# An antibody against a HicB-like antitoxin

The surface this antibody covers spans several strands, their neighbouring loops and one side of a helix, mixing exposed aromatic rings with acidic side chains. It belongs to a HicB-like antitoxin domain-containing protein from Macrococcus.

Target: MERLHTNILYTADVHKENGRYWANFVEIPEAFSEADTKEALYENLIEALDVHILSLIDLGEDYPKPLNNAEDEVKGDFYMTIPMSLDRIIHSKSPKYDRRNVTIPHYLNKLAKERNIEVSKVLREALEKELLHN

Starting antibody Fv: VH: EVQLQQSGPELVKPGASVKISCKASGYTFIFYFMNWVKQSHGKSLEWIGDINPLQGYTSYNQKFKARATLTVDKSSSTAYMELRSLTSEDSAVYYCVKILTVGHFFSGMDVWGTGTTVTVSS VL: DIVMTQSPASLAVSLGQRATISCRASKSVELHGYNLLHWYQQKPGQPPKLLIYLASNLESGVPVRFSGSGSGTDFTLNIHPVEEEDVATYYCQHKSRFSATFGSGTKLEIK

Folding the sequences together gives this model.
């Protein structure tokens, strides 16, 4: 049983040079960022992580999971713990829409019209609930 | 079969600009820093700068910072270097160069492009 | 602004013997346990080729007769035994996040 809004925590290996910061993730070395401040670095690392994970999801590939004690693997000046949420990633992007023909019982279609239900929205939300708790 | 294929030779006048392309293949372009290196006739190697293809962050050698612009096109896996206000001292071979280690900028430069000869003549 | 000083500028070595090339940095190139120094080989008409990264790590496909050593400011590339195909110019390089500097090169010849 997965929680829809659970943050998955990754570890960024952070280095300081000439008053500026750069980092990549212990678990996902391909995700890298930099900034002039720690606060900006935090936000930039979230974006880099989100882009990398979304890219893997779009390709249908698995993404690396957090390592236990990943902080023990850092070689830089310090580490940052950076949250990843599939819920945030899916909702933060303008989704591409596909058309799919579906069949629903007549009585549900009639009730949905009477109550002004947006069927596409209900379908999207139901699918997100099923897929994001994995 | 990692390859970096650069655009062909350039013959330009002093004061003009040049934009060199570097098309990457055989690896995931957005996960590796791209560097640019100048080699003056004979021997000197000079680092121009690098670019993080994922987020577009750049760093430049101060010697070139006012005149160089590094960009990428992620959809075509192509890096570009523009050099402006050319002088005869800019006549050289220019290389794009991939960094060996994913997500790092300081590991070795493992794959060098085919090179682009720029000749600045009056 | 680290200056990389290579010596010698040229070197002639008999086949089968040892070639030793020195690279000295104006200040330490160590960052968090890594020595940020690399060695490249360049044959005439070709781009440089990575030989050694992070002072002592041999790049994939490079013969074991190449080795790197040193730390801090003083680094050495060794070639033993020297073969005909090793005729080239060799460069050391320091790279940090915001700068990179190459040595002036050492030309290796067979005598």

All structures and outcomes here come from computer prediction, not experiment. Numbering is sequential along each chain. Antibody residues are marked heavy-chain or light-chain, and their partners belong to the target. Each step edits the parent, the best design so far.

## The edges of the site

Step 1. What happens when three rings give way to aliphatic side chains? Heavy-chain F31L replaces a ring on target H52, light-chain Y34V one on K75, and light-chain F98M one on E17 and R20.

Result: Predicted affinity decreases sharply, and no reliable pose emerges. Lost flat packing surface may be responsible, though the edits cannot be separated.

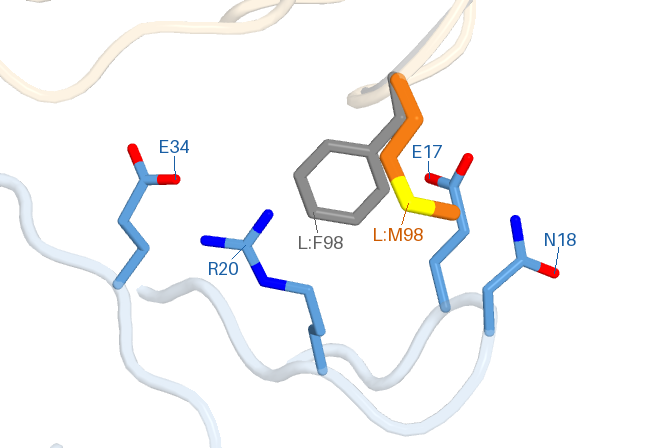
Light-chain F98M laid onto the parent's pose near target E17, R20 and E34, with the old side chain gray, the new one orange and target residues blue. In every panel, a dashed line is a polar contact in that particular model; the text follows the consensus of the predictions, so the two can differ.

Step 2. Can one edge shrink while another turns greasier? Heavy-chain L54A trims a leucine lying against target A48 and V51. Light-chain H32F replaces a histidine against K75 and G76.

Result: The pair is expected to hurt badly, leaving the placement uncertain. Phenylalanine cannot hydrogen-bond as histidine can, which may matter beside this polar loop.

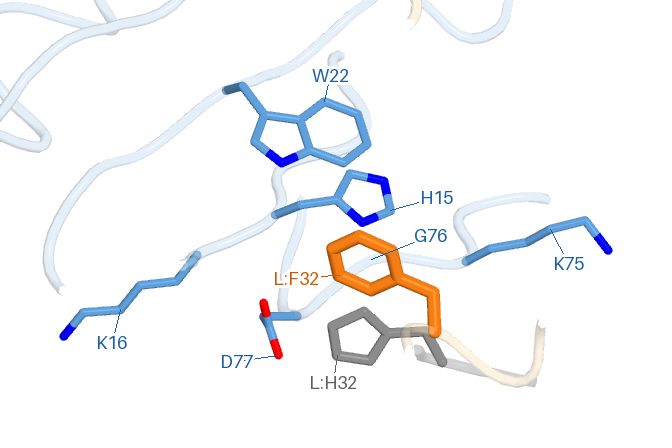
Light-chain H32F laid onto the parent's pose near target H15, K75, G76 and D77.

## The acidic strands and their neighbours

Step 3. How much do light-chain R97 and F98 matter? Both hydrogen-bond to target E17 through their backbones; the arginine also rests on W22 and forms a salt bridge with E34. The edits are R97L and F98N.

Result: This variant comes out behind in the prediction. The antibody docks differently, with the leucine on target H52, S55, L56 and L59 and the asparagine grazing L59 and E61. Losing both charge and ring plausibly unseats the loop.

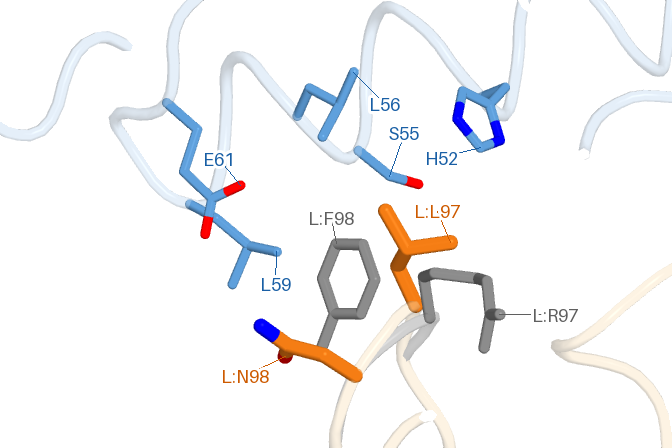
Light-chain R97L and F98N near target H52, S55, L56, L59 and E61, with the parent laid onto the new pose.

Step 4. Do new charges suit this surface? Heavy-chain Y57K replaces a ring that lies on target E34 and N44 and hydrogen-bonds to the latter. Heavy-chain G103D and light-chain L31M alter light touches, on N24, P29 and F32 and on W22 respectively.

Result: The set is predicted to impair binding, and yields no dependable pose. Lysine could in principle pair with E34, but may pack poorly there.

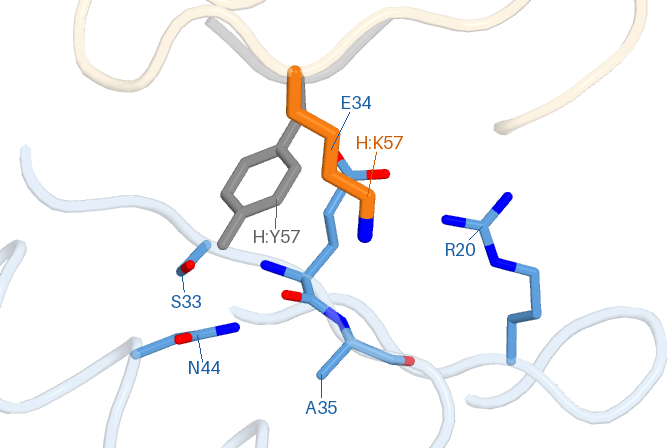
Heavy-chain Y57K laid onto the parent's pose near target R20, E34 and N44.

Step 5. Can a residue with no steady target contact matter? The sole edit is heavy-chain Y32N.

Result: Predicted affinity increases greatly, and this becomes the parent. The asparagine only brushes target F32, too little to explain the gain. An effect on loop shape is possible.

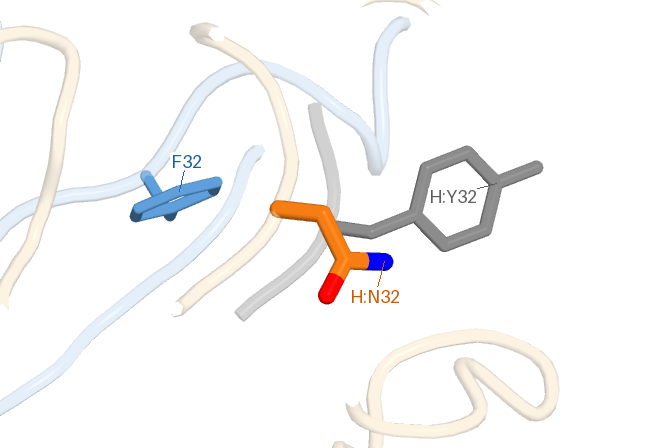
Heavy-chain Y32N beside target F32.

Step 6. Can the centre be remodelled all at once? Heavy-chain N52Q lengthens a residue that touches target F32 and hydrogen-bonds to E34. Heavy-chain Y57N removes a ring from E34 and N44, and heavy-chain F106Q one from W22. Light-chain F98L replaces a ring now touching E17, R20, Y21, W22 and E34.

Result: It comes out far behind in the prediction, without a trustworthy pose. Removing three rings probably sacrifices too much packing.

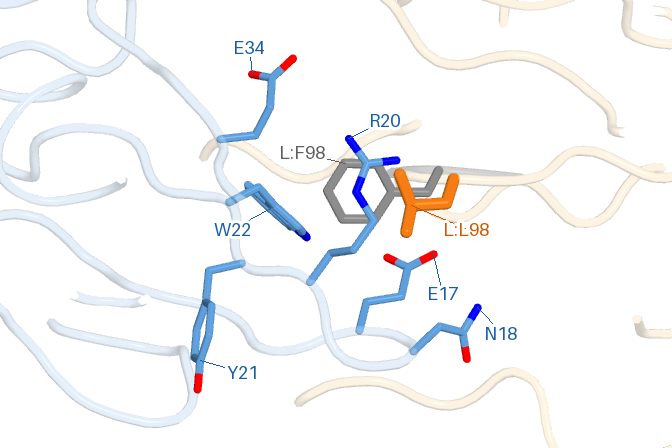
Light-chain F98L laid onto the parent's pose near target E17, R20, Y21, W22 and E34.

## The helix

Step 7. Can an acid stand in for an amide? Heavy-chain Q55D replaces a glutamine that hydrogen-bonds to target S33, E47 and the N44 backbone. Heavy-chain I30F enlarges a residue lacking steady contact.

Result: These edits are predicted to impair binding severely, and the pose is unresolved. Aspartate is shorter, cannot donate side-chain hydrogen bonds and would likely repel E47.

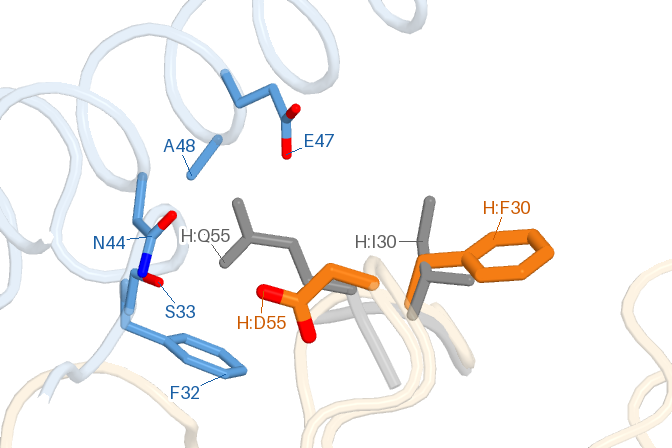
Heavy-chain Q55D and I30F laid onto the parent's pose near target S33, N44 and E47.

Step 8. What if bulk shifts between chains? Heavy-chain L54Y puts a ring where leucine meets target A48 and V51, while light-chain F98G strips the side chain beside E17 and W22.

Result: Predicted affinity decreases steeply, again with no firm pose. Tyrosine may crowd the helix, and every set replacing light-chain F98 has fallen behind.

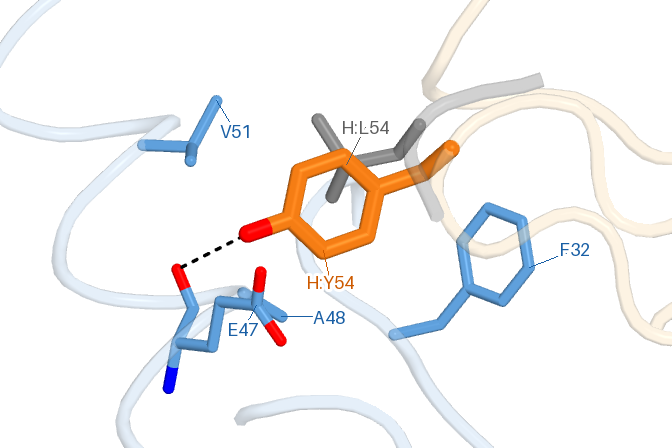
Heavy-chain L54Y near target F32, E47, A48 and V51.

## The central strands and flanking loops

Step 9. What does adding hydroxyls do? Heavy-chain F33Y modifies a ring on target F32, and heavy-chain V102T a residue with no stable contact.

Result: The pair is expected to help and is carried forward. The tyrosine keeps F32 while packing against and hydrogen-bonding to E34, which heavy-chain N52 also packs against. The threonine stays clear, so the new hydrogen bond is the likelier cause.

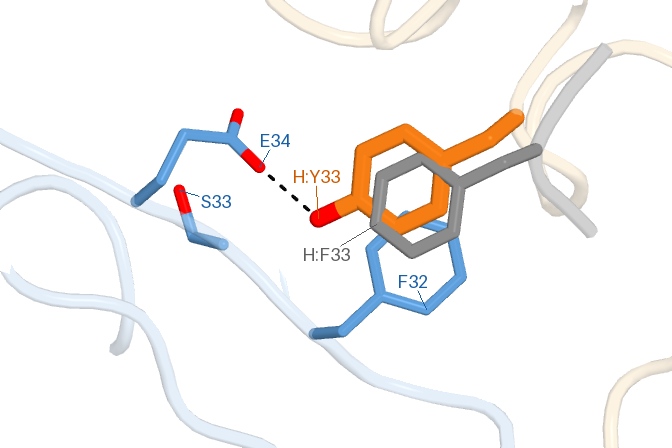
Heavy-chain F33Y with target F32, S33 and E34.

Step 10. Is there room for more hydrophobic surface? Heavy-chain Y57F removes the hydroxyl from a ring now on target E34 and A35. Heavy-chain T101I and light-chain L31F change residues without steady partners.

Result: This design comes out ahead in the prediction and becomes the parent. Heavy-chain F57 lies on E34 and N44, heavy-chain I101 reaches P29 and E30, and light-chain F31 meets H15 and W22. Heavy-chain G103 and H104 gain hydrogen bonds to N24 and E73. The wider coverage apparently outweighs some contacts lost at E34.

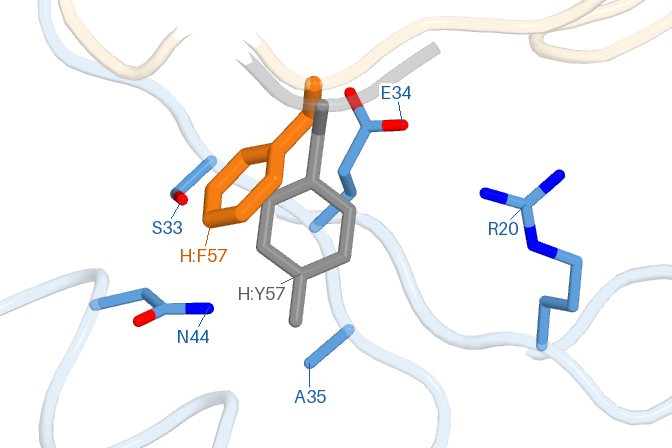
Heavy-chain Y57F near target E34, A35 and N44.

Step 11. Can that surface be redistributed? In the heavy chain, Y33F removes the hydroxyl bonded to target E34, N52F enlarges a residue skimming F32 and S33, F57N replaces the ring on E34 and N44, and I101A shortens the contact with P29 and E30.

Result: The set is expected to hurt considerably. Both phenylalanines touch target F32 and the asparagine bonds to the E34 backbone, but the alanine loses contact and heavy-chain H104 leaves E73 and K75. The losses seem to dominate.

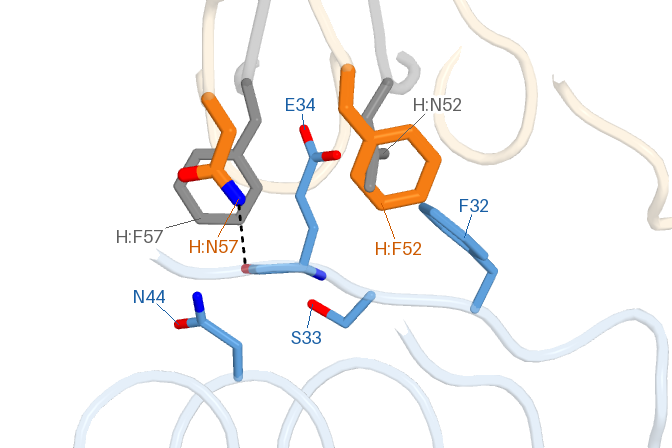
Heavy-chain F57N and N52F near target F32, E34 and N44.

Step 12. Does the third heavy-chain loop need its glycines? G103L changes one whose backbone bonds to target N24, and G108A one with no steady contact.

Result: Predicted affinity is about unchanged, so the parent stays. The leucine meets V26, heavy-chain T102 takes over the N24 bond, and heavy-chain I101 moves from P29 and E30 to F32. The loop appears to trade contacts evenly.

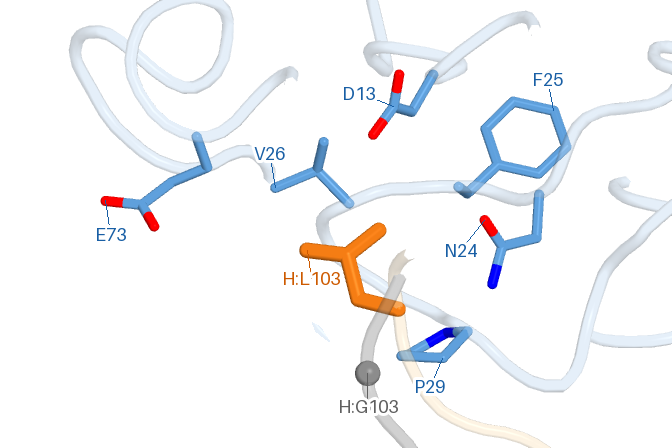
Heavy-chain G103L near target N24, V26 and P29.

## The outer contacts

Step 13. Can threonines replace rings at opposite edges? Heavy-chain F31T alters the contact with target H52 and S55. Light-chain H32T replaces a residue touching H15, K75 and G76 and hydrogen-bonding to D77. Heavy-chain G103Y, at the N24 bond, and light-chain S99K, beside E17, accompany them.

Result: The variant falls far behind in the prediction. Heavy-chain T31 only skims the helix, light-chain T32 keeps just K75, the tyrosine meets P29 and the lysine finds no partner. Thinner helix packing and heavy-chain H104's loss of E73 may both contribute.

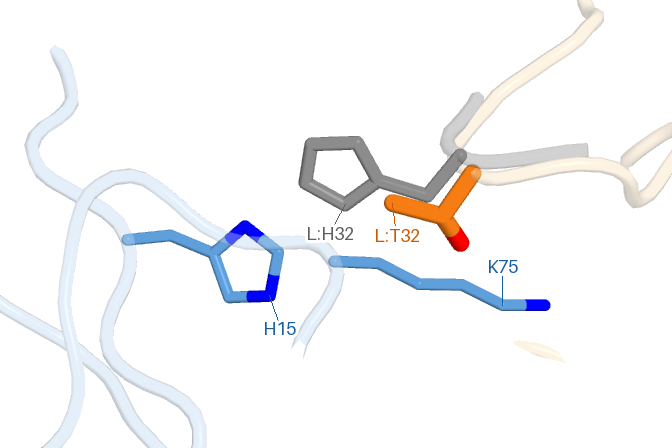
Light-chain H32T near target H15 and K75, with the parent laid onto the new pose.

Step 14. What about trimming elsewhere? Heavy-chain L54A shortens the residue on target A48 and V51, and heavy-chain F57I replaces the ring on E34 and N44. Light-chain H32N changes the histidine bonded to D77, and light-chain E30D a residue without steady contact.

Result: The combination is predicted to improve binding and is kept. The isoleucine holds E34, the alanine and asparagine touch only lightly, and the aspartate stays clear. Heavy-chain F31 gains target E30 and L56, and heavy-chain Y33 packs on E34 again, suggesting the antibody settles differently. L54A also appeared in step 2, so its company evidently matters.

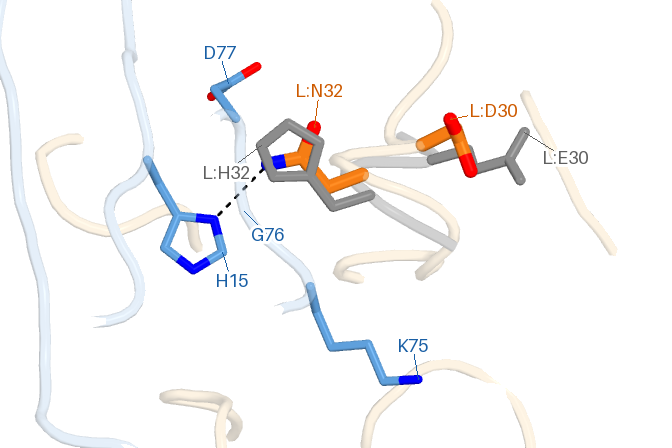
Light-chain H32N and E30D near target H15, K75, G76 and D77.

Step 15. What would a larger ring do on the helix? Heavy-chain F31W replaces the phenylalanine against target E30, H52, S55 and L56.

Result: The prediction shows little difference, and the parent remains. Tryptophan adds L59 and a hydrogen bond to S55, so extra contacts need not raise predicted affinity.

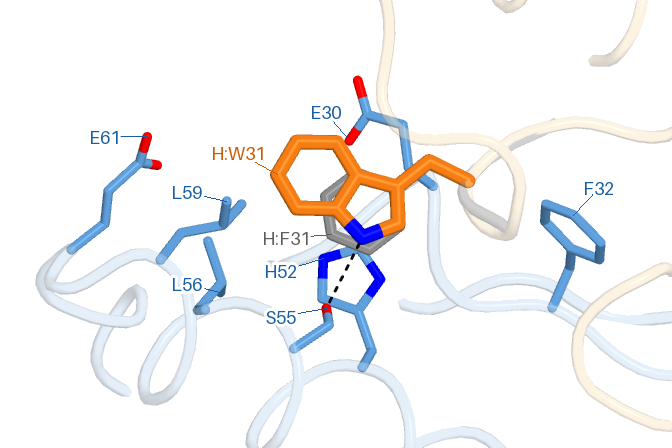
Heavy-chain F31W with target E30, H52, S55, L56 and L59.

Step 16. Does tryptophan suit the centre? Heavy-chain Y33W replaces the tyrosine on target F32 and E34. Light-chain F31Q replaces the ring on H15, E17 and W22, and heavy-chain I30Q a residue brushing the helix.

Result: Predicted affinity decreases markedly. Tryptophan keeps only F32, both glutamines make faint contact, and heavy-chain N52 loses its E34 bond. Leaving that acid with fewer donors is a plausible cost.

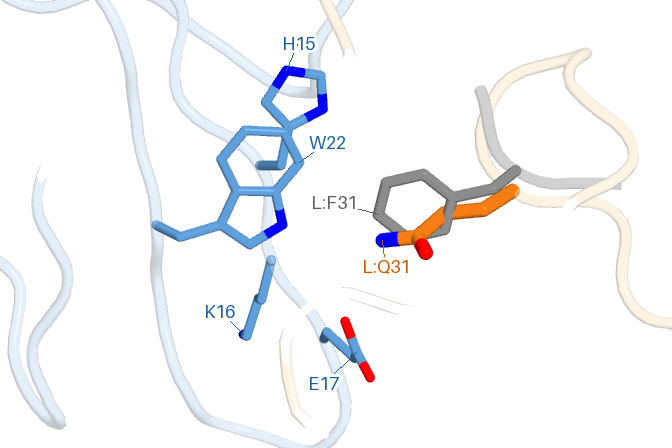
Light-chain F31Q near target H15, E17 and W22.

Step 17. What does a positive charge near target D77 do? Light-chain N32R replaces an asparagine that grazes it. Heavy-chain Y33F removes the hydroxyl at E34, and light-chain F31Q the ring on H15, E17 and W22.

Result: Together they are expected to hurt greatly. Arginine forms a salt bridge with D77 and bonds to the K75 backbone, but the glutamine loses contact. Heavy-chain positions 33 and 52 lose their E34 bonds, and a new one from heavy-chain S59 apparently cannot compensate.

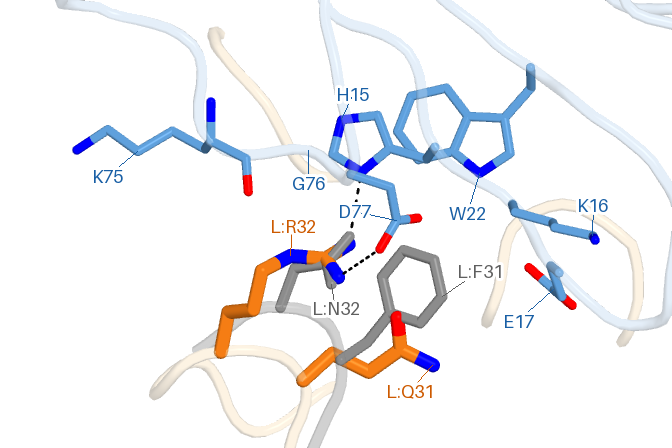
Light-chain N32R and F31Q near target H15, W22, K75 and D77.

## What this target wants

The best design comes from step 14 and is far ahead of the start, with a confidently predicted interface. It carries heavy-chain Y32N, F33Y, L54A, Y57I, T101I and V102T, and light-chain E30D, L31F and H32N.

Final antibody: VH: EVQLQQSGPELVKPGASVKISCKASGYTFIFNYMNWVKQSHGKSLEWIGDINPAQGITSYNQKFKARATLTVDKSSSTAYMELRSLTSEDSAVYYCVKILITGHFFSGMDVWGTGTTVTVSS VL: DIVMTQSPASLAVSLGQRATISCRASKSVDFNGYNLLHWYQQKPGQPPKLLIYLASNLESGVPVRFSGSGSGTDFTLNIHPVEEEDVATYYCQHKSRFSATFGSGTKLEIK

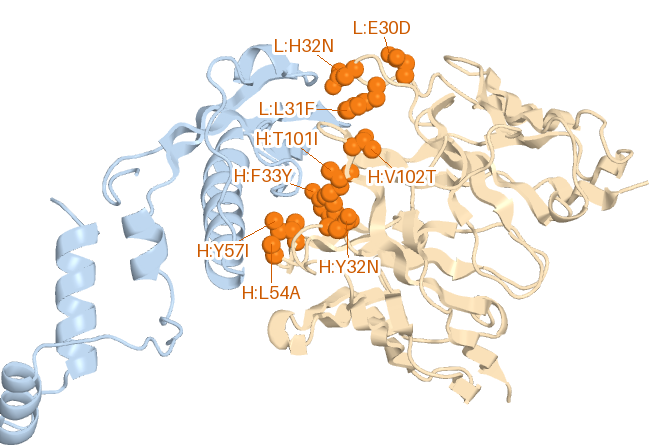
The final complex, with the target pale blue, the antibody pale orange and the changed side chains as orange spheres.

The predictions favor hydrophobic cover over target W22, F32 and P29, supplied by light-chain F31 and F98 and heavy-chain Y33, I101 and F106. They also favor partners for the target's acids: heavy-chain Y33 and N52 and light-chain R97 at E34, heavy-chain Q55 at E47, and light-chain S96 and its neighbouring backbone at E17. Heavy-chain G103 and H104 add hydrogen bonds at N24 and E73.

In the heavy chain, the favored choices are phenylalanine or tryptophan at 31, asparagine over tyrosine at 32, and a hydrophobic side chain, not necessarily aromatic, at 57.

The predictions disfavor sets that replace light-chain F31 or F98, give up heavy-chain Y33, put an acid at heavy-chain 55, or trade core packing for a peripheral salt bridge. Most edits came in groups, so these preferences remain inferences, and the gain from heavy-chain Y32N is the only one traced to a single edit.